Client: A phenylalanine on one strand of my target has binder side chains gathered around it. The target is a DUF4265 domain-containing protein from Acidobacteriaceae, and the binder is a 79-residue minibinder.

Target sequence: MSESEEEFVKVVIDLPDAEDGVGGEGVWSVKVGEDRYEIRNSPWHTLEINFMDVVRAIASAENKNPVVQEVVRRGGHRAIQIVFCDEGMEKKDVVFARVEELGASCENADGKLYAIDLPPLVDFDSVADYLEECQGMGWLEQRYAAQPQAMGTEDLVN

Starting binder: QPPLPRGPLRRFELGNVTIYIGPDDDYDDDYDDDTVMLAVMVRRGLRINHAPIRAPRSRTEPGTPAFRELLREIAALLQ

Structure prediction before any mutation:
Amino acid sequence: MSESEEEFVKVVIDLPDAEDGVGGEGVWSVKVGEDRYEIRNSPWHTLEINFMDVVRAIASAENKNPVVQEVVRRGGHRAIQIVFCDEGMEKKDVVFARVEELGASCENADGKLYAIDLPPLVDFDSVADYLEECQGMGWLEQRYAAQPQAMGTEDLVN
Amino acid sequence: QPPLPRGPLRRFELGNVTIYIGPDDDYDDDYDDDTVMLAVMVRRGLRINHAPIRAPRSRTEPGTPAFRELLREIAALLQ
Repeated sequence: MSESEEEFVKVVIDLPDAEDGVGGEGVWSVKVGEDRYEIRNSPWHTLEINFMDVVRAIASAENKNPVVQEVVRRGGHRAIQIVFCDEGMEKKDVVFARVEELGASCENADGKLYAIDLPPLVDFDSVADYLEECQGMGWLEQRYAAQPQAMGTEDLVN
Repeated sequence: QPPLPRGPLRRFELGNVTIYIGPDDDYDDDYDDDTVMLAVMVRRGLRINHAPIRAPRSRTEPGTPAFRELLREIAALLQ
């Protein structure tokens, strides 16, 4: 067993369209500058912010988690969020094995809701098409942004 | 040595498993002074699992056999 100095801190992403009093989603991050945080888990609810994006986030008080204000740099990742239906629960290992074979990762906190992270070189359509087949079989429902997210405010280069 | 500090998750390697663990800063203290709620993220290859874990406070001091055994239990629990 070994310990390293990497420290994850929580930032909050507002969820203005969420139901039932869920106003924000906490995600882990690494502070990379003044008011700048690099996202280190794939969000389960928002489609606006992805793993390895750098955000500007501000805390309203010293004992409060910073709240994301904008994305300042994109990490080039995309995401697909899935929820397994009851009929698909026994298919999880098969689905995840295929997703991993395509180069993506799977992240979970509640046993049914999963965030799939797609690094920049992973073919988005290959993963989304496979998951569409799974959805057609009644195993899961998927959700994703139809287009890559817009550049961050500091991504303006020639 | 003090228990895990409040705030950030700290990283521990256990075989092929990486565990990020720290006090859950969203958790109010309850009336059980003998336990603490921990925020845990376990990475095993391309699989990542998050969970809150309640553990005896006496087992949360890094560098102790009790803490090492706690990490093994967490890795087994979050597969």

Consultant: That is the target's Phe8, touched by the binder's Leu9, Tyr20 and Met41. Another binder segment pairs with the target's Cys106 and Asn108 through backbone hydrogen bonds. All structures and binding effects here are computed estimates, untested by experiment.

Client: Taking the starting binder as the current lead, rate R11Y as a modification.

Consultant: Very harmful to binding, most likely. On the binder's first strand, Arg11 forms a salt bridge with the target's Glu6 and a backbone hydrogen bond with its Ser4. Tyrosine lacks the charge for that bridge, and the variant has no reliable modeled placement.

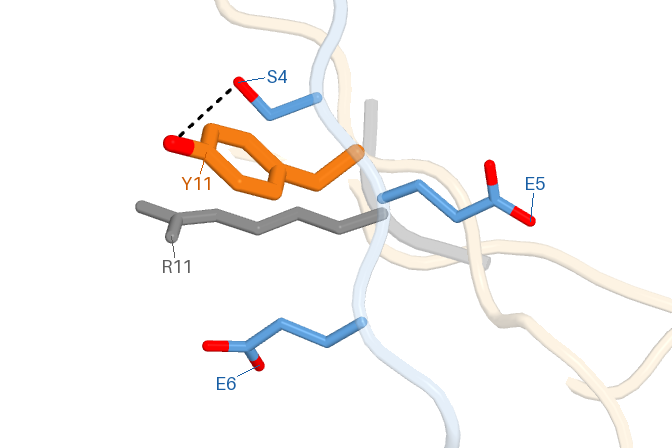
R11Y beside target Ser4, Glu5 and Glu6, with the old side chain gray, the new one orange and target residues blue. Throughout, dashed lines are the polar contacts of just the one model drawn; some don't hold up in repeat predictions, and the text doesn't count them.

Client: True or false: R47M would cost the binder some of its binding.

Consultant: True, the predicted loss is large. Arg47, on the binder's fourth strand, lies against the target's helical Phe96 and forms a salt bridge with its Glu100. Methionine keeps length but drops the charge, which may be why no dependable complex emerges.

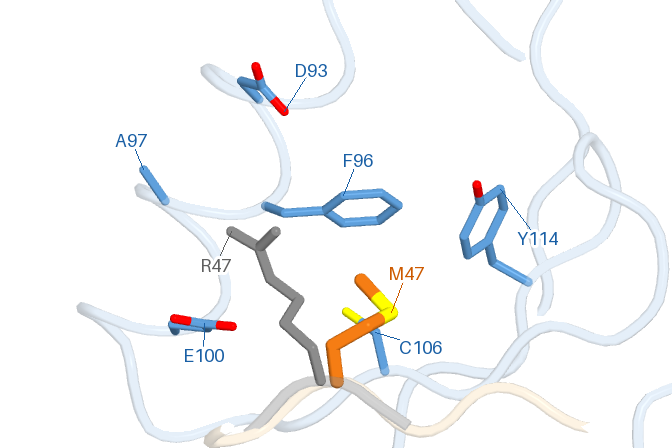
R47M with target Phe96, Glu100 and their neighbors.

Client: Does Y20F sacrifice binding strength?

Consultant: Yes, predicted strength plainly falls. Either ring on the binder's second strand rests against target Phe8, but the binder's Asp25 loses its salt bridge to target Lys10. The missing hydroxyl may matter indirectly, though the contacts don't show how.

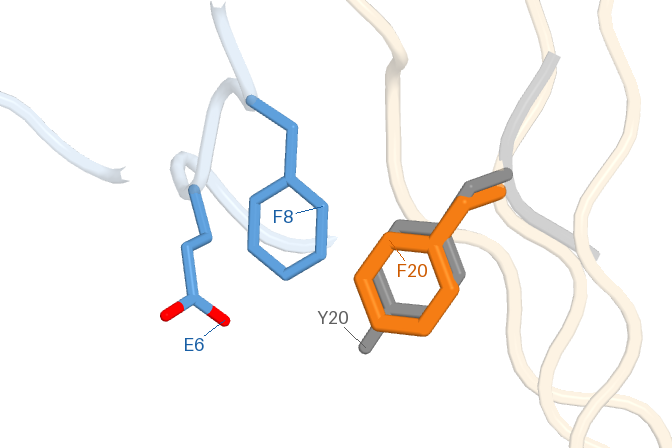
Y20F near target Glu6 and Phe8.

Client: How would you rate F12Y with N49L?

Consultant: Strongly harmful, the predictions say. The binder's Phe12 leans on target Glu3, while its Asn49 only grazes target Asn108. One strand gains a hydroxyl and another loses an amide, but with the variant's position uncertain, I can't blame either replacement.

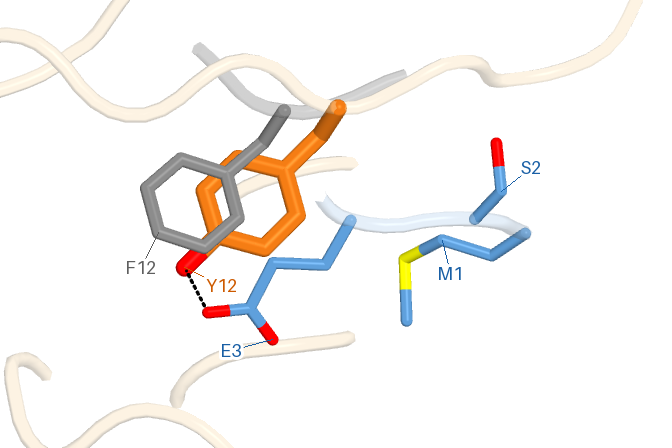
F12Y near target Met1, Ser2 and Glu3.

Client: True or false: V36I with R47I would cost binding.

Consultant: True, much predicted binding is lost, along with any trustworthy placement. Val36, on the binder's third strand, has no lasting target contact. Isoleucine at 47 cannot form the salt bridge to target Glu100, which echoes R47M, although V36I may contribute.

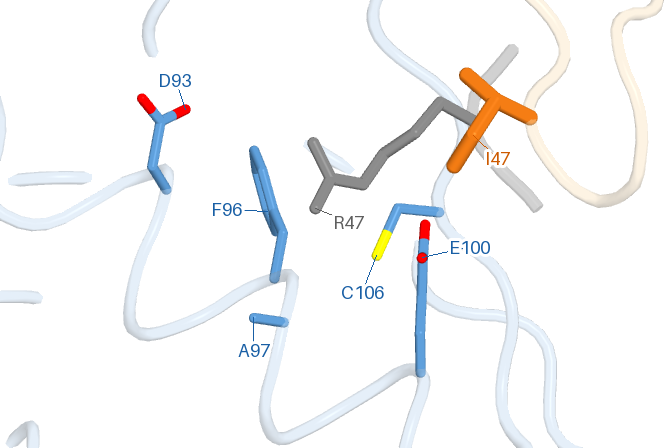
R47I with target Phe96, Glu100 and nearby residues.

Client: Do D33P and R68A together sacrifice strength?

Consultant: Yes, predicted strength drops sharply, and the binder's position becomes unclear. Its loop residue Asp33 makes no regular target contact, while its helical Arg68 touches target Met1. Proline could strain the loop, or alanine could leave a gap.

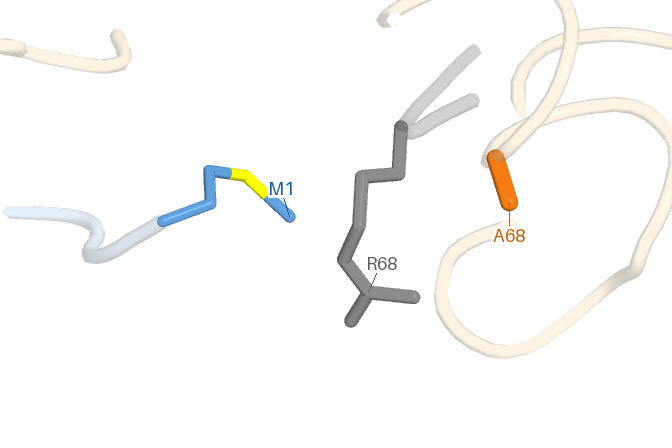
R68A near target Met1, with the variant laid onto the earlier design's pose.

Client: Rate R10Q combined with E13K.

Consultant: Very harmful, most likely, with no convincing complex. On the binder's first strand, Arg10 forms a salt bridge with target Glu3, and Glu13 bonds backbone to backbone with target Ser2. Glutamine gives up the bridge and lysine reverses a charge, so either could be responsible.

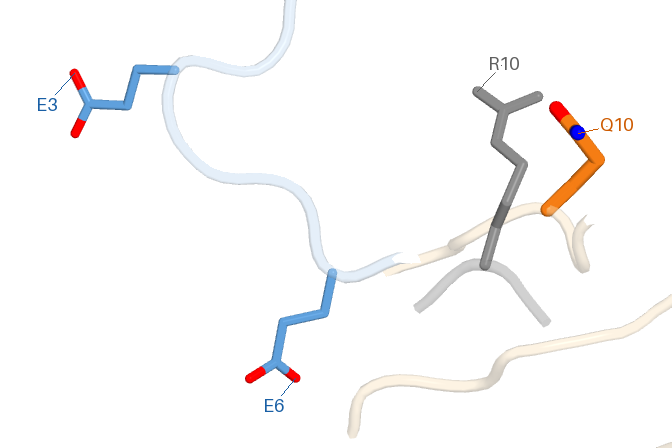
R10Q near target Glu3 and Glu6.

Client: True or false: R68S with L71R would cost binding.

Consultant: True, the computed loss is severe. Both binder helix residues originally rest against target Met1. Shortening one and charging the other may spoil that nonpolar contact, but the variant's placement is too uncertain to tell.

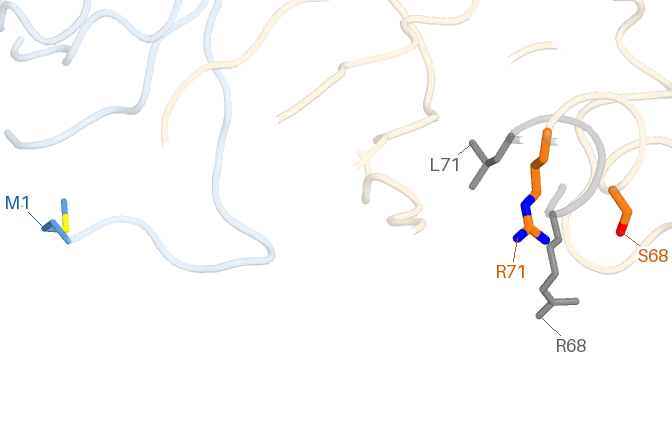
R68S and L71R near target Met1.

Client: Does E13R alone sacrifice strength?

Consultant: Yes, a great deal in the prediction, and no reliable arrangement appears. The binder's Glu13 bonds to target Ser2 through backbone atoms, which arginine also has, so that contact doesn't explain it. A positive charge here looks suspect, as with E13K.

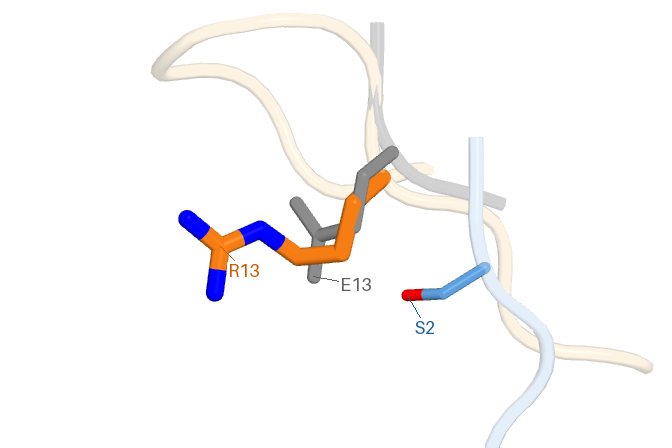
E13R beside target Ser2.

Client: What is your rating of I19Y with L46R?

Consultant: Beneficial, most likely, and this variant becomes the current lead. Binder position 19 makes no sustained target contact either way. In the binder's loop, Arg46 keeps leucine's contacts with target Glu100 and Ser105 and its backbone bond to Cys106. It also reaches Gly103 and Ala104, hydrogen bonding to the Gly103 backbone. A long hydrogen-bond donor seems to suit this target loop, though neither replacement is assessed alone.

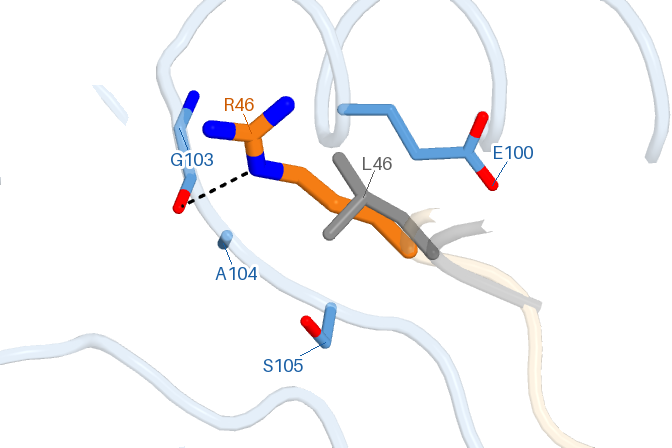
L46R with target Glu100, Gly103, Ala104 and Ser105.

Client: True or false: R11E would cost that lead some binding.

Consultant: True, predicted binding falls steeply. The binder's Glu11 keeps the backbone bond to target Ser4 and adds another hydrogen bond and packing there. But the salt bridge to target Glu6 gives way to neighboring negative charges, whose repulsion probably outweighs those additions.

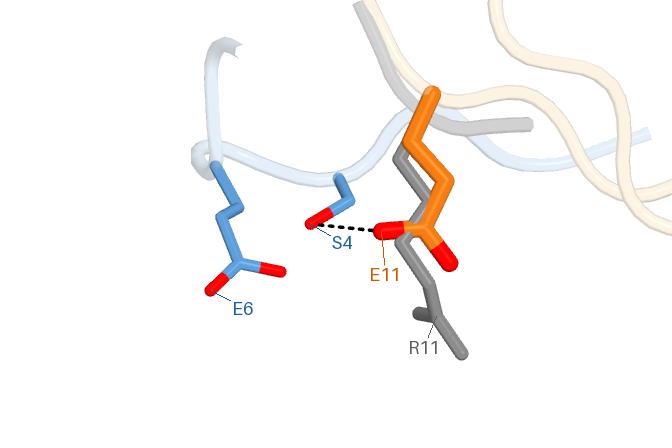
R11E beside target Ser4 and Glu6.

Client: Does P23E sacrifice strength?

Consultant: No, predicted strength is about preserved. Neither proline nor glutamate at this spot on the binder's second strand engages the target consistently. The current lead stays as it is.

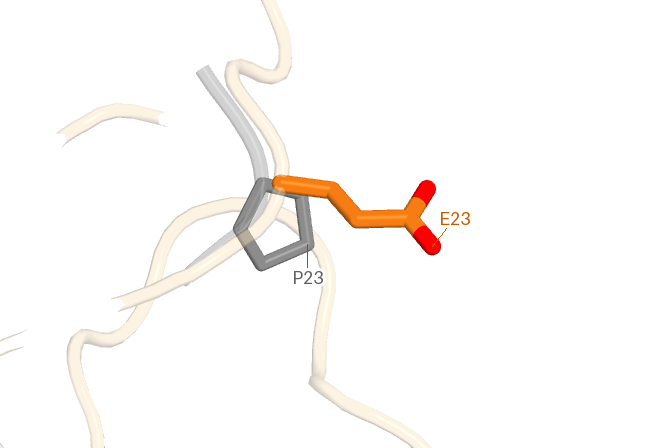
P23E, with no target residue close enough to be drawn.

Client: Rate P8V for me.

Consultant: Beneficial, most likely, so it joins the current lead. Binder position 8, just before the first strand, touches target Glu7 with either residue, while the binder's Arg46 loses contact with target Ala104. That doesn't explain the gain, but valine favors extended backbones and may help the neighboring strand pair up.

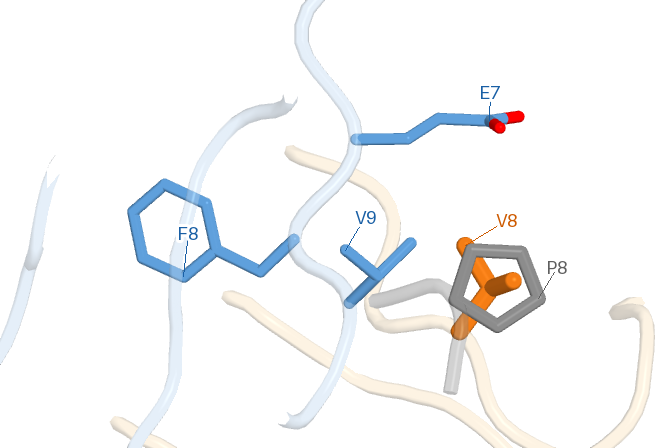
P8V beside target Glu7, Phe8 and Val9.

Client: True or false: F12L with M41E would cost binding.

Consultant: True, a large loss is predicted, with no credible placement. The binder's Phe12 gives up its ring beside target Glu3, and its Met41, against target Phe8, becomes charged. A carboxylate is a poor partner for an aromatic face, but the two effects can't be separated.

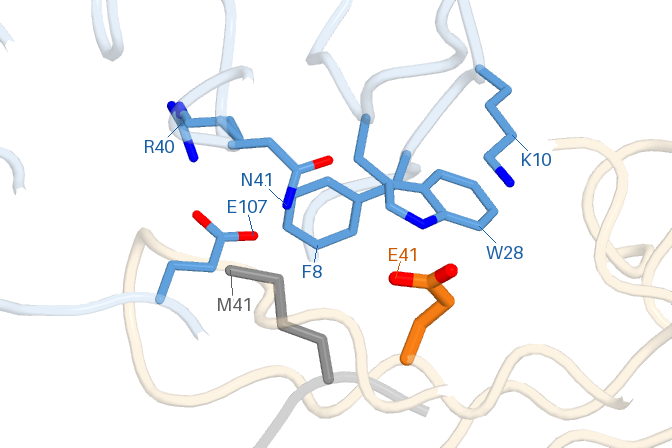
M41E among target Phe8, Lys10, Trp28, Arg40, Asn41 and Glu107.

Client: Does P23E with D25P sacrifice strength?

Consultant: No, predicted strength improves, and both enter the current lead. The binder's Asp25 by now only brushes target Lys10, and neither new residue holds a target contact. Elsewhere, the binder's Val8 gains contact with target Val9, while its Arg10 stops packing against target Glu7. P23E was neutral in an earlier lead, so proline may be helping by stiffening the loop, alone or together with Glu23.

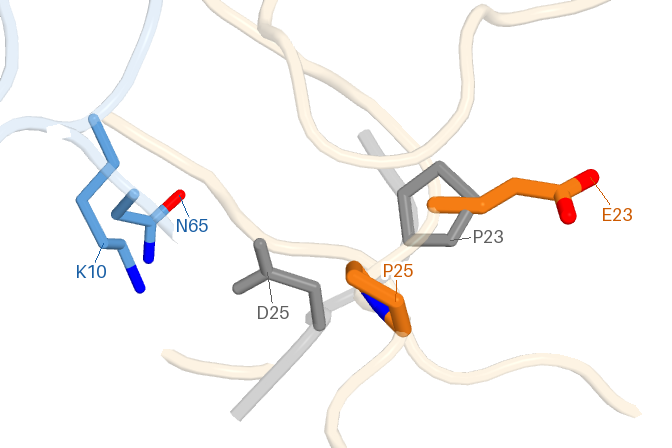
D25P and P23E, with target Lys10 and Asn65.

Client: How do you rate A39N?

Consultant: Neutral, most likely, and it isn't carried forward. On the binder's third strand, alanine and asparagine alike only skim target Trp28, so the amide appears to add nothing.

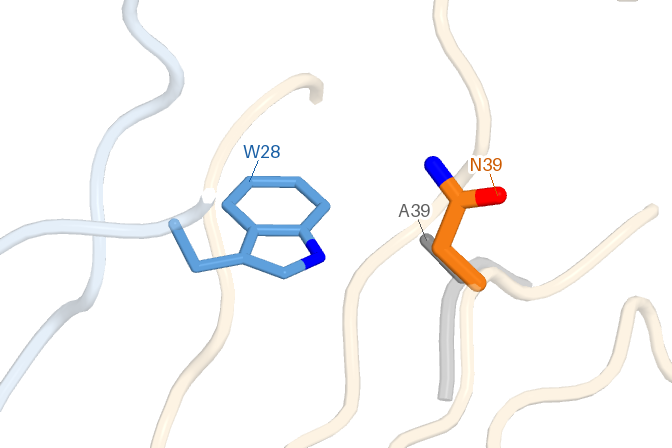
A39N near target Trp28.

Client: True or false: I48F would cost binding.

Consultant: True, the predicted loss is large. The binder's Phe48 keeps isoleucine's backbone bonds to target Cys106 and Asn108 and its contact with Glu107. Elsewhere, the binder's Asp24, Asp26 and Ala39 gain contacts with target Lys10, Asn65 and Trp28, respectively. However, its Arg10 loses a salt bridge to target Glu7, and its His50 leaves target Asn41. The bulkier ring may shift the binder into a poorer fit.

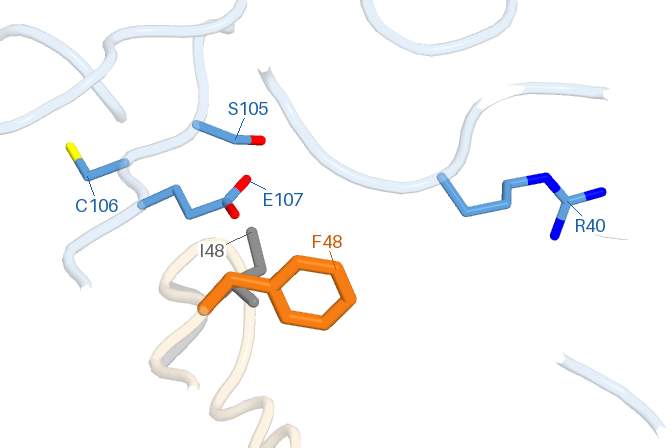
I48F with target Arg40, Ser105, Cys106 and Glu107.

Client: Which design comes out best overall?

Consultant: The one carrying P8V, I19Y, P23E, D25P and L46R. It is predicted to bind far better than the start, with a confidently modeled interface.

Final binder: QPPLPRGVLRRFELGNVTYYIGEDPDYDDDYDDDTVMLAVMVRRGRRINHAPIRAPRSRTEPGTPAFRELLREIAALLQ

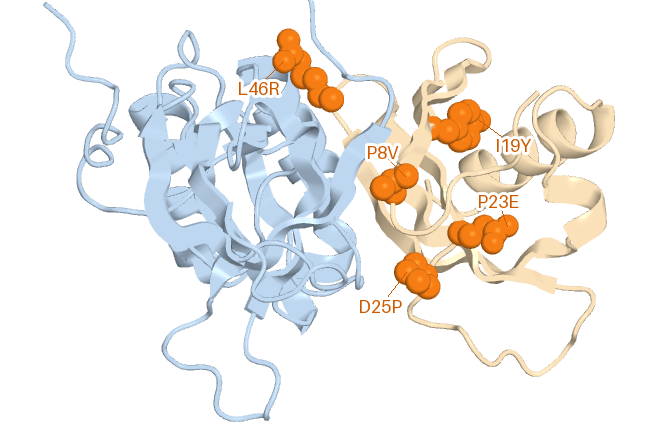
The final complex, with the target pale blue, the binder pale orange and side chains that differ from the start as orange spheres.

Client: So what does this target want from a binder?

Consultant: The predictions favor backbone pairing in two places: binder Leu9 with target Phe8, and binder Arg46, Ile48 and His50 with target Cys106 and Asn108. Around target Phe8, they favor the binder's nonpolar Leu9 and Met41 and its Tyr20, hydroxyl included, with Val8 alongside at target Val9.

They also favor arginines on the binder: Arg10 for target Glu7, Arg46 for the Gly103 backbone, and Arg47 for Phe96 and Glu100. The binder's His50 fits among target Asn41, Trp44, Glu107 and Ala109, hydrogen bonding to Glu107. Binder Arg11 is worth keeping too, though its bridge to target Glu6 isn't among the final design's main contacts.

On the binder, the predictions argue against tyrosine or an acid at 11, a positive charge at 13, losing the charge at 47, and phenylalanine at 48. Changes at 12, 41, 68 and 71 fare poorly only in pairs, so their individual costs remain uncertain.